The surface this nanobody covered on its target, a bacterial 4-oxalocrotonate tautomerase domain-containing protein, was mostly helical, with a few loop residues alongside. It mixed many acidic side chains with several arginines and some small or aliphatic nonpolar residues. Every structure and outcome described here was computed rather than measured.

Target sequence: MPIVDIELVAGDPEEGRGQLQALVDELGDLFGSEPGGTWVKLRATDPAGYAENQVVAGEYRPTFVNVQRLRLPHRDERRREMAAVAEIVARTLNRRRENVHVLYAPPAEGRIGFGGELA

Starting nanobody: QVQLQESGGGLVQAGGSLRLSCAASGRGVVIAVSGWFRQAPGKEREFVAAINWVSGKTKYVDSVKGRFTISRDNSKNTVYLEMNSLKPEDTAVYYCGATSRASIDVILPSQYDYWGQGTQVTVSS

Co-folded model of the target and the binder:
């Protein structure tokens, strides 16, 4: 069930789409998902709509990753998973790992429905 | 830079057991899969087993299934290979490899980014 939302700052609104299947497959392998068990949503944000406080324009190409799981892994496993997610995203989308930022959403247990059935 | 240190090799009689360890260290370490490979004299390095650090899924070469068990301990940053029912044909230098790639189908040495120095396992008749 991991749902992974990926937002990358890119001038080309289609950037990353050619790598999307490879990305979701490797993330699925990381999470140990059965086929169809990991979901990735990818969107580009126009650089004209992105800014950082007190930073003059440069070649910053940040990527923001939100990971939604039913339950969060234990701290040691979560640390390893987060680092691996950042590495996989950076490598597959040709981004510097230091510019890939991963956030875990609150655990979805008791708050998410699949096809209208509460999980 | 990642450093991998194998230990636990040695001389053992056929039918015996050994437990290999591979401790990982270094800053900025991103390891998704660790694997064990072995190399007998005059042969190429061949796949033995791999484990995914996040999911715990494993893969084994057919010749060791049921005899060898790969495991990991996230808190110690260490992967293990428990080898039981050892045979003379298991004699080799055993290498620990690590990669940031998450696929468990990483059965080729070229798919691994970091290697240890190896530990000798010798199984006598």
């Amino acid at each position: 069930m991991p749902i992974v939302d990926i937002e990358l700052v890119a001038g080309d609104p289609e950037e990353g789409r050619g790598q999307l299947q490879a990305l979701v497959d490797e993330l699925g392998d990381l999470f140990g998902s059965e086929p169809g068990g990991t979901w990735v949503k990818l969107r580009a944000t126009d650089p004209a709509g992105y800014a950082e406080n007190q930073v003059v324009a440069g070649e910053y190409r940040p990527t923001f990753v939100n990971v939604q799981r039913l339950r969060l892994p234990h701290r040691d496993e979560r640390r390893r998973e987060m680092a691996a997610v950042a590495e996989i995203v950076a490598r597959t989308l040709n981004r510097r790992r230091e510019n890939v930022h991963v956030l875990y959403a609150p655990p979805a247990e008791g708050r998410i429905g699949f096809g209208g059935e509460l999980a | 830079q990642v450093q991998l240190q194998e230990s636990g090799g040695g001389l053992v009689q056929a039918g015996g057991s050994l437990r290999l360890s591979c401790a990982a260290s270094g800053r900025g370490v991103v390891i998704a899969v660790s694997g064990w490979f072995r190399q007998a004299p005059g042969k190429e390095r061949e796949f033995v087993a791999a484990i995914n650090w996040v999911s715990g899924k494993t893969k084994y070469v057919d010749s060791v299934k049921g005899r060898f068990t790969i495991s990991r301990d996230n808190s110690k940053n260490t992967v293990y290979l428990e080898m039981n029912s050892l045979k003379p044909e298991d004699t080799a230098v055993y290498y620990c490899g690590a990669t940031s790639r998450a696929s468990i189908d990483v059965i080729l040495p070229s798919q691994y980014d970091y290697w240890g120095q190896g530990t000798q396992v010798t199984v006598s008749s």

Residues are numbered sequentially along each chain, not by an antibody scheme. At the start, the binder's CDR1 lay against target R80, A83, A84 and E87. CDR2 reached target D29, L30, G32, E34, R80 and E81, while CDR3 met E26, D29, L30, E87 and R91. Each trial was compared with the parent sequence, meaning the best design up to that point.

## Trial 1: S100G

Against the parent sequence, S100G lost on predicted binding. In CDR3, S100 had rested against target E87 and made a backbone hydrogen bond to R91, whereas glycine only grazed both. Removing the side chain may have cost packing and loosened the loop.

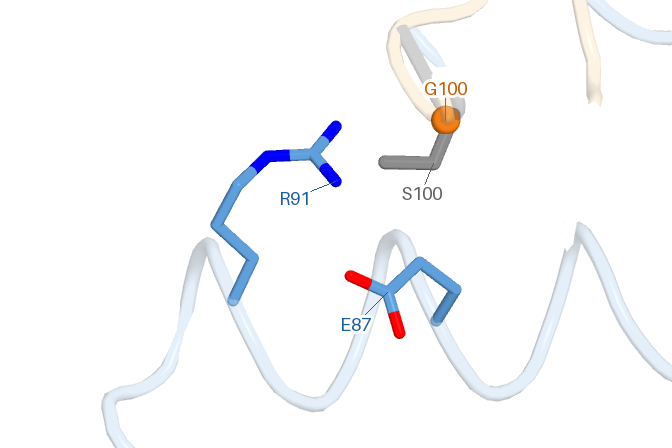
S100G near target E87 and R91, with the old side chain in gray, the new residue in orange and target residues in blue. Throughout, dashed lines are the polar contacts of just the one model drawn; the text counts only contacts that most of the models share.

## Trial 2: I31L/R101Y

For I31L/R101Y, the predicted outcome was a loss of affinity. Y101 in CDR3 leaned on target R91, which the arginine had hardly reached, but position 31 in CDR1 gave up its backbone hydrogen bond to target R80. Binder K57 and A102 also lost packing on target G32 and D29, respectively. Neither mutation could be blamed alone.

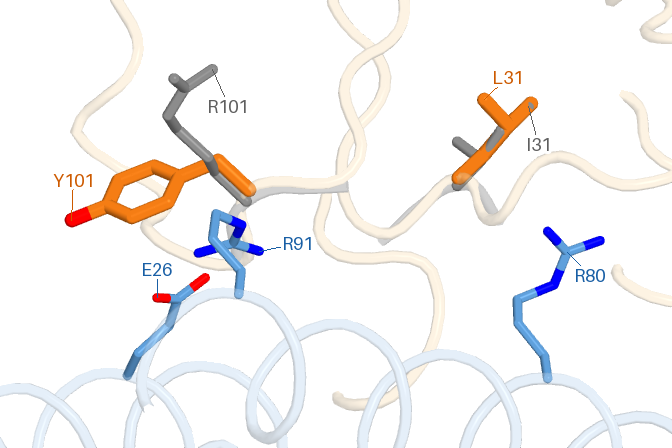
I31L/R101Y with target E26, R80 and R91.

## Trial 3: V54Y

What V54Y did to modelled binding was weaken it greatly. V54 in CDR2 had nestled against target L30 and E81, and with tyrosine there the binder could not be placed reliably. The ring was probably too large for a space that suited valine.

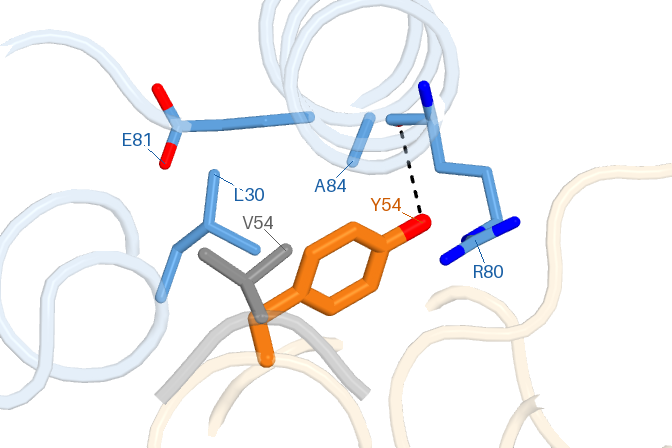
V54Y with target L30, R80, E81 and A84.

## Trial 4: S55N

S55N was predicted to be a wash. Where serine in CDR2 had only skimmed the target, asparagine hydrogen-bonded to the backbone of D29 and L30 and lay against G32. However, binder N52 lost its own bond to target D29, so one polar contact may simply have replaced another. The mutation was not kept.

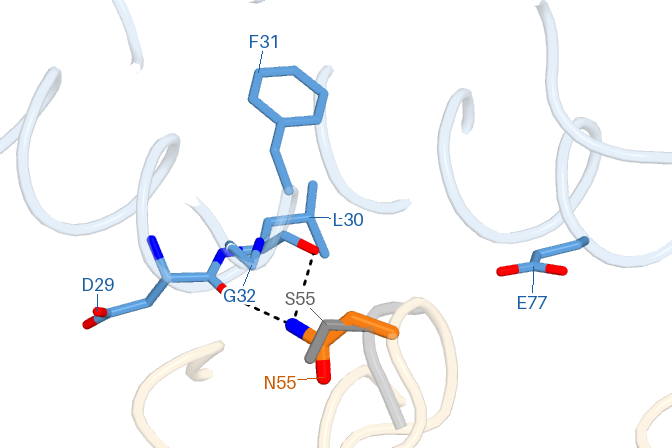
S55N with target D29, L30, F31, G32 and E77.

## Trial 5: G28Q/S103N

In computed binding, G28Q/S103N left the binder on par with the parent sequence. Q28 in CDR1 gained a backbone hydrogen bond to target R80, and N103 in CDR3 packed against E26, where the old residues had made only faint contact. Binder S55 and K57 picked up polar contacts, but V30, N52 and K57 lost others. The changes seemingly cancelled, and the parent stayed.

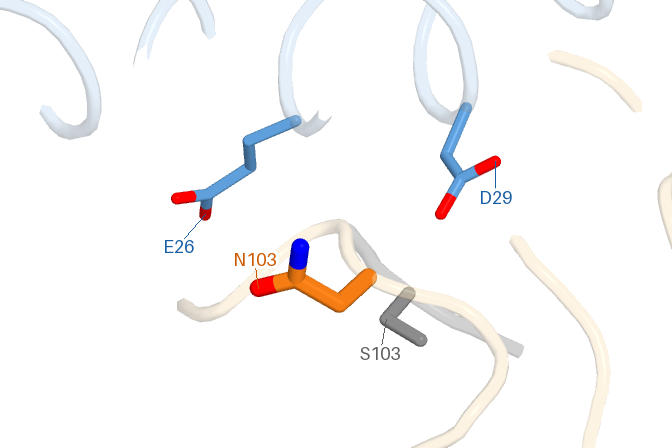
S103N with target E26 and D29.

## Trial 6: A32P/S55P

A32P/S55P lost heavily to the parent sequence on predicted binding. Both original residues had merely brushed the target around L30, yet the variant had no dependable binding mode. Proline restricts the backbone and removes an amide hydrogen, so either mutation could have distorted its loop.

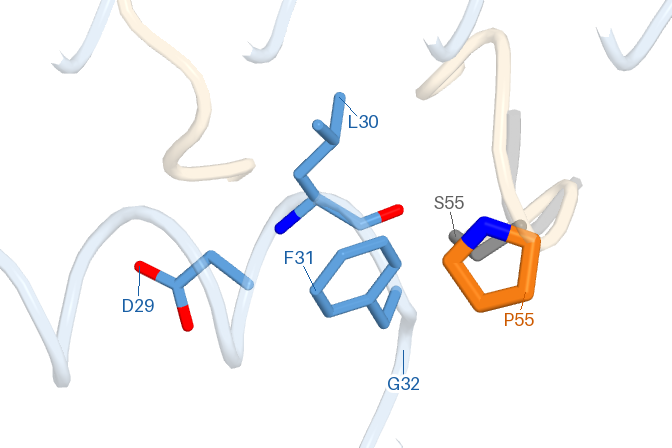
S55P, laid onto the parent's pose, with target D29, L30, F31 and G32.

## Trial 7: A102R

The prediction for A102R was a large loss of affinity. A102 in CDR3 had sat against target D29 and L30, with its backbone hydrogen-bonded to E26. The arginine variant gave no convincing complex. A positive charge might seem to suit those acidic neighbors, but there was probably no room for so long a side chain.

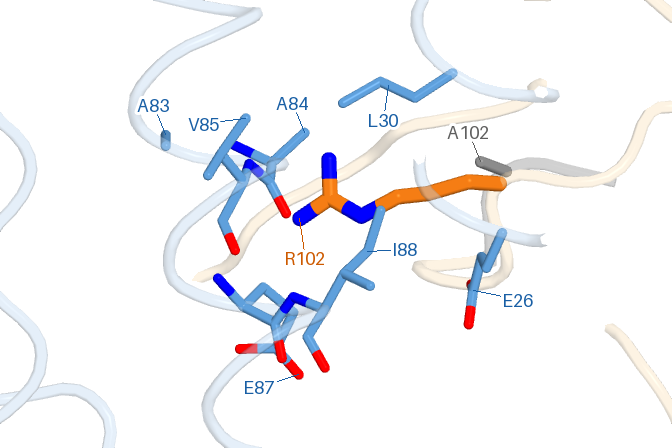
A102R, laid onto the parent's pose, among target residues including E26, L30, A84 and I88.

## Trial 8: W53Q

The modelled effect of W53Q was to strengthen binding. Glutamine in CDR2 packed against target R80, as tryptophan had, and the new contacts appeared elsewhere. Binder N52 added a hydrogen bond to the backbone of target L30, framework N74 settled against R80, and S103 hydrogen-bonded to D29. The smaller side chain may have let this design sit more closely. W53Q entered the parent sequence.

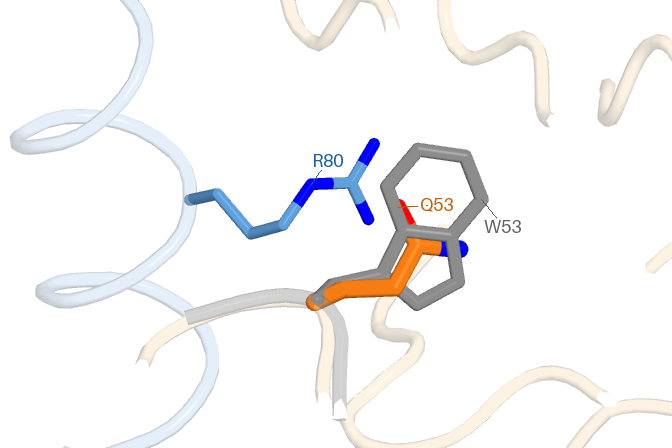
W53Q with target R80.

## Trial 9: N52S/V54T/S100Y

N52S/V54T/S100Y was a major predicted setback. In the parent, N52 had bonded to the backbone of target D29 and L30, V54 had packed against L30 and E81, and S100 had bonded to R91. The variant had no reliable placement. Shorter reach at 52, added polarity at 54 or bulk at 100 could each have contributed.

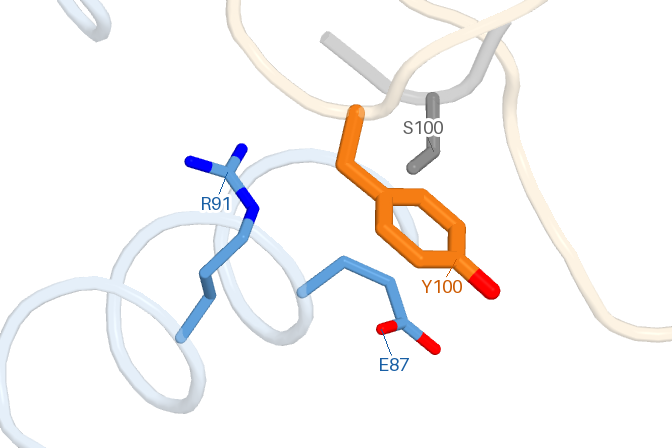
S100Y with target E87 and R91.

## Trial 10: G28S/Q53W

In predicted binding, G28S/Q53W made the binder inferior to the parent sequence. The parent's G28 had made a backbone hydrogen bond to target R97 that serine did not keep, perhaps because it needed glycine's flexibility. Tryptophan still lay against target R80, but the contacts gained in trial 8 disappeared.

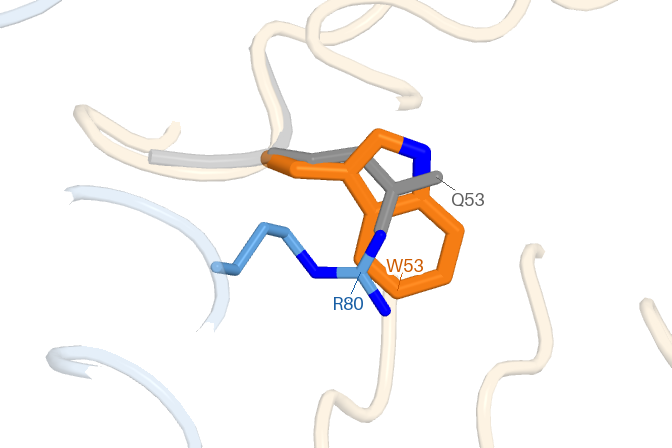
Q53W with target R80.

## Trial 11: G28S/I31V/Q53W

Against the parent sequence, G28S/I31V/Q53W lost by a wide margin on computed binding. The losses of trial 10 recurred, and V31 also dropped the backbone hydrogen bond to target R80, although binder S100 regained one to R91. I31V was the only difference from trial 10, suggesting that the shorter side chain supported CDR1 less well in this setting.

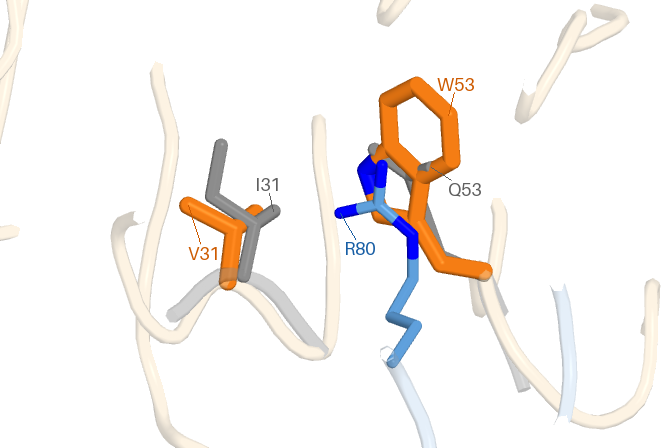
I31V and Q53W with target R80.

## Trial 12: A32I/S103R

For A32I/S103R, the predicted outcome was a gain of affinity. A32 in CDR1 had scarcely reached target L30, while isoleucine packed against L30, A84 and I88, apparently filling a nonpolar gap. In CDR3, R103 replaced serine's hydrogen bond to target D29 with a salt bridge and lay along D25, E26 and D29, an acidic patch well matched to arginine.

Contacts around target R80 were reshuffled: binder I31 lost its hydrogen bond, Q53 lost its packing, and the like-charged R72 came close. Both mutations were carried forward, their separate contributions unknown.

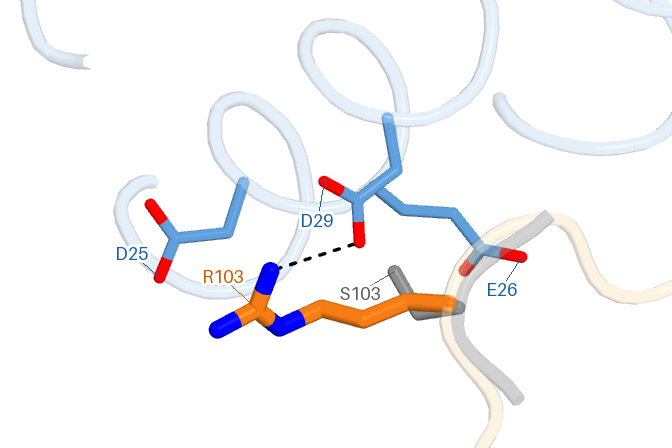
S103R with target D25, E26 and D29.

## Trial 13: Q53N/S55L

What Q53N/S55L did to predicted binding was weaken it. Both CDR2 positions had been in only light contact. N53 now made a backbone hydrogen bond to target R80, and L55 rested on L30 and G32. But binder N52 lost its bonds to the backbone of target D29 and L30, and V54 came away from R80. Unlike asparagine in trial 4, leucine at 55 offered no replacement hydrogen bonds, which may have mattered.

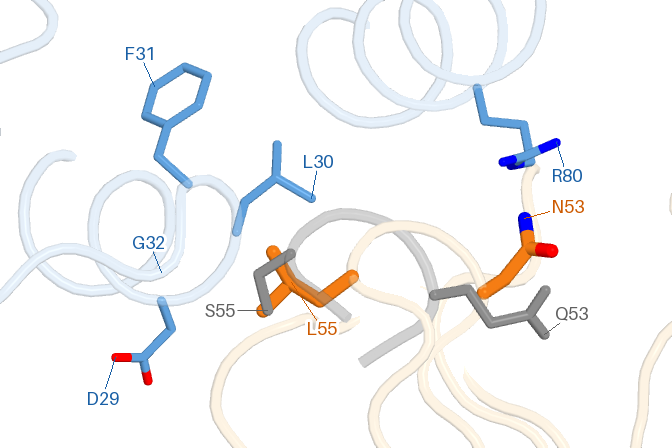
Q53N/S55L with target D29, L30, F31, G32 and R80.

## Trial 14: V30T/V54N/A102F

V30T/V54N/A102F was computed to be a severe setback, with no trustworthy pose. Binder V30 had covered target A83, A84 and E87, V54 had met L30, R80 and E81, and A102 had fitted against E26, D29 and L30. Making both valines polar and the alanine bulky plausibly spoiled this close packing, though no single cause was isolated.

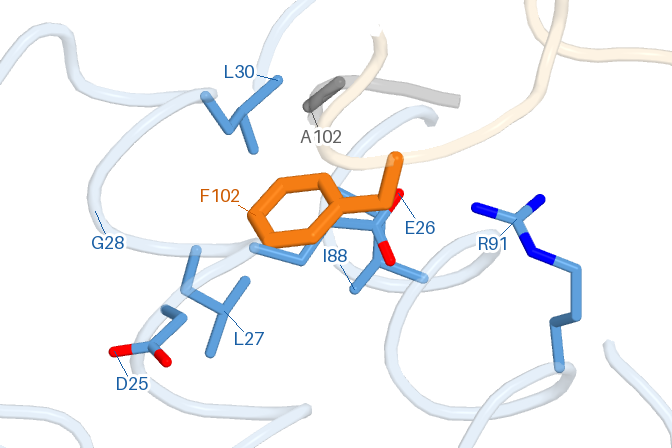
A102F, laid onto the parent's pose, among target residues including E26, L30, I88 and R91.

## Trial 15: I31L/V33I/Q53W

In modelled binding, I31L/V33I/Q53W made the binder superior to the parent sequence. L31 restored the backbone hydrogen bond to target R80, and W53 packed against that arginine, which glutamine had by then only grazed. Framework N74 and N77 hydrogen-bonded to R80 too, and binder R72 no longer crowded it. Position 33 made no steady target contact before or after, so contacts did not explain its role.

I31L and Q53W had each appeared in losing variants, so their value probably depended on the surrounding sequence. All three mutations were kept.

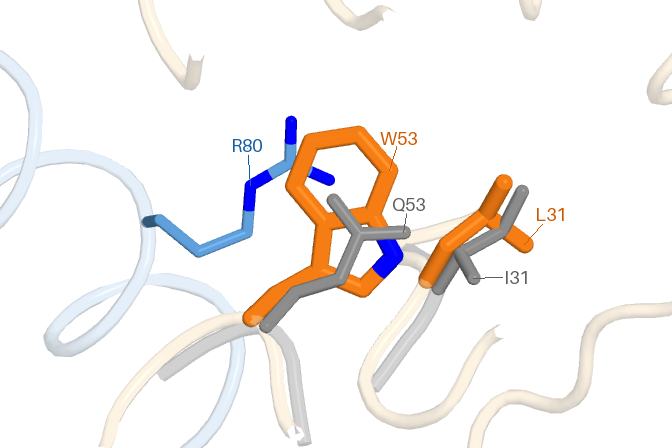
I31L and Q53W with target R80.

## What the predictions favored

The best design came from trial 15. It differed from the start by I31L/A32I/V33I/S103R and had far better predicted binding, with a confidently modelled interface.

Final nanobody: QVQLQESGGGLVQAGGSLRLSCAASGRGVVLIISGWFRQAPGKEREFVAAINWVSGKTKYVDSVKGRFTISRDNSKNTVYLEMNSLKPEDTAVYYCGATSRARIDVILPSQYDYWGQGTQVTVSS

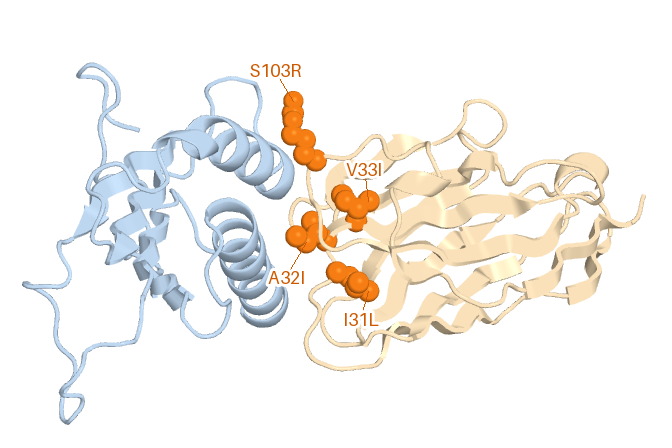
The whole final complex, with the target in pale blue, the binder in pale orange and side chains that differ from the start as orange spheres.

The predictions favored aliphatic side chains against the target's nonpolar L30, A83, A84 and I88, supplied by binder V30, I32 and V54. In CDR3, they favored serine at 100, a small alanine at 102 and, alongside I32, an arginine at 103 facing acidic target D25, E26 and D29. Target R80 was held by the backbone of binder L31, by W53 and by framework N74 and N77, although the choice between tryptophan and glutamine at 53 depended on context. Binder N52 bonded to the target backbone, K57 paired with target E34, and the backbone of G28 reached target R97.

The predictions argued most clearly against bulky residues at binder positions 54 and 102, and against glycine at 100. Prolines at 32 and 55, polar replacements for V30 and V54, serine at 28 and valine at 31 also looked unfavorable, but were tried only in combination with other mutations.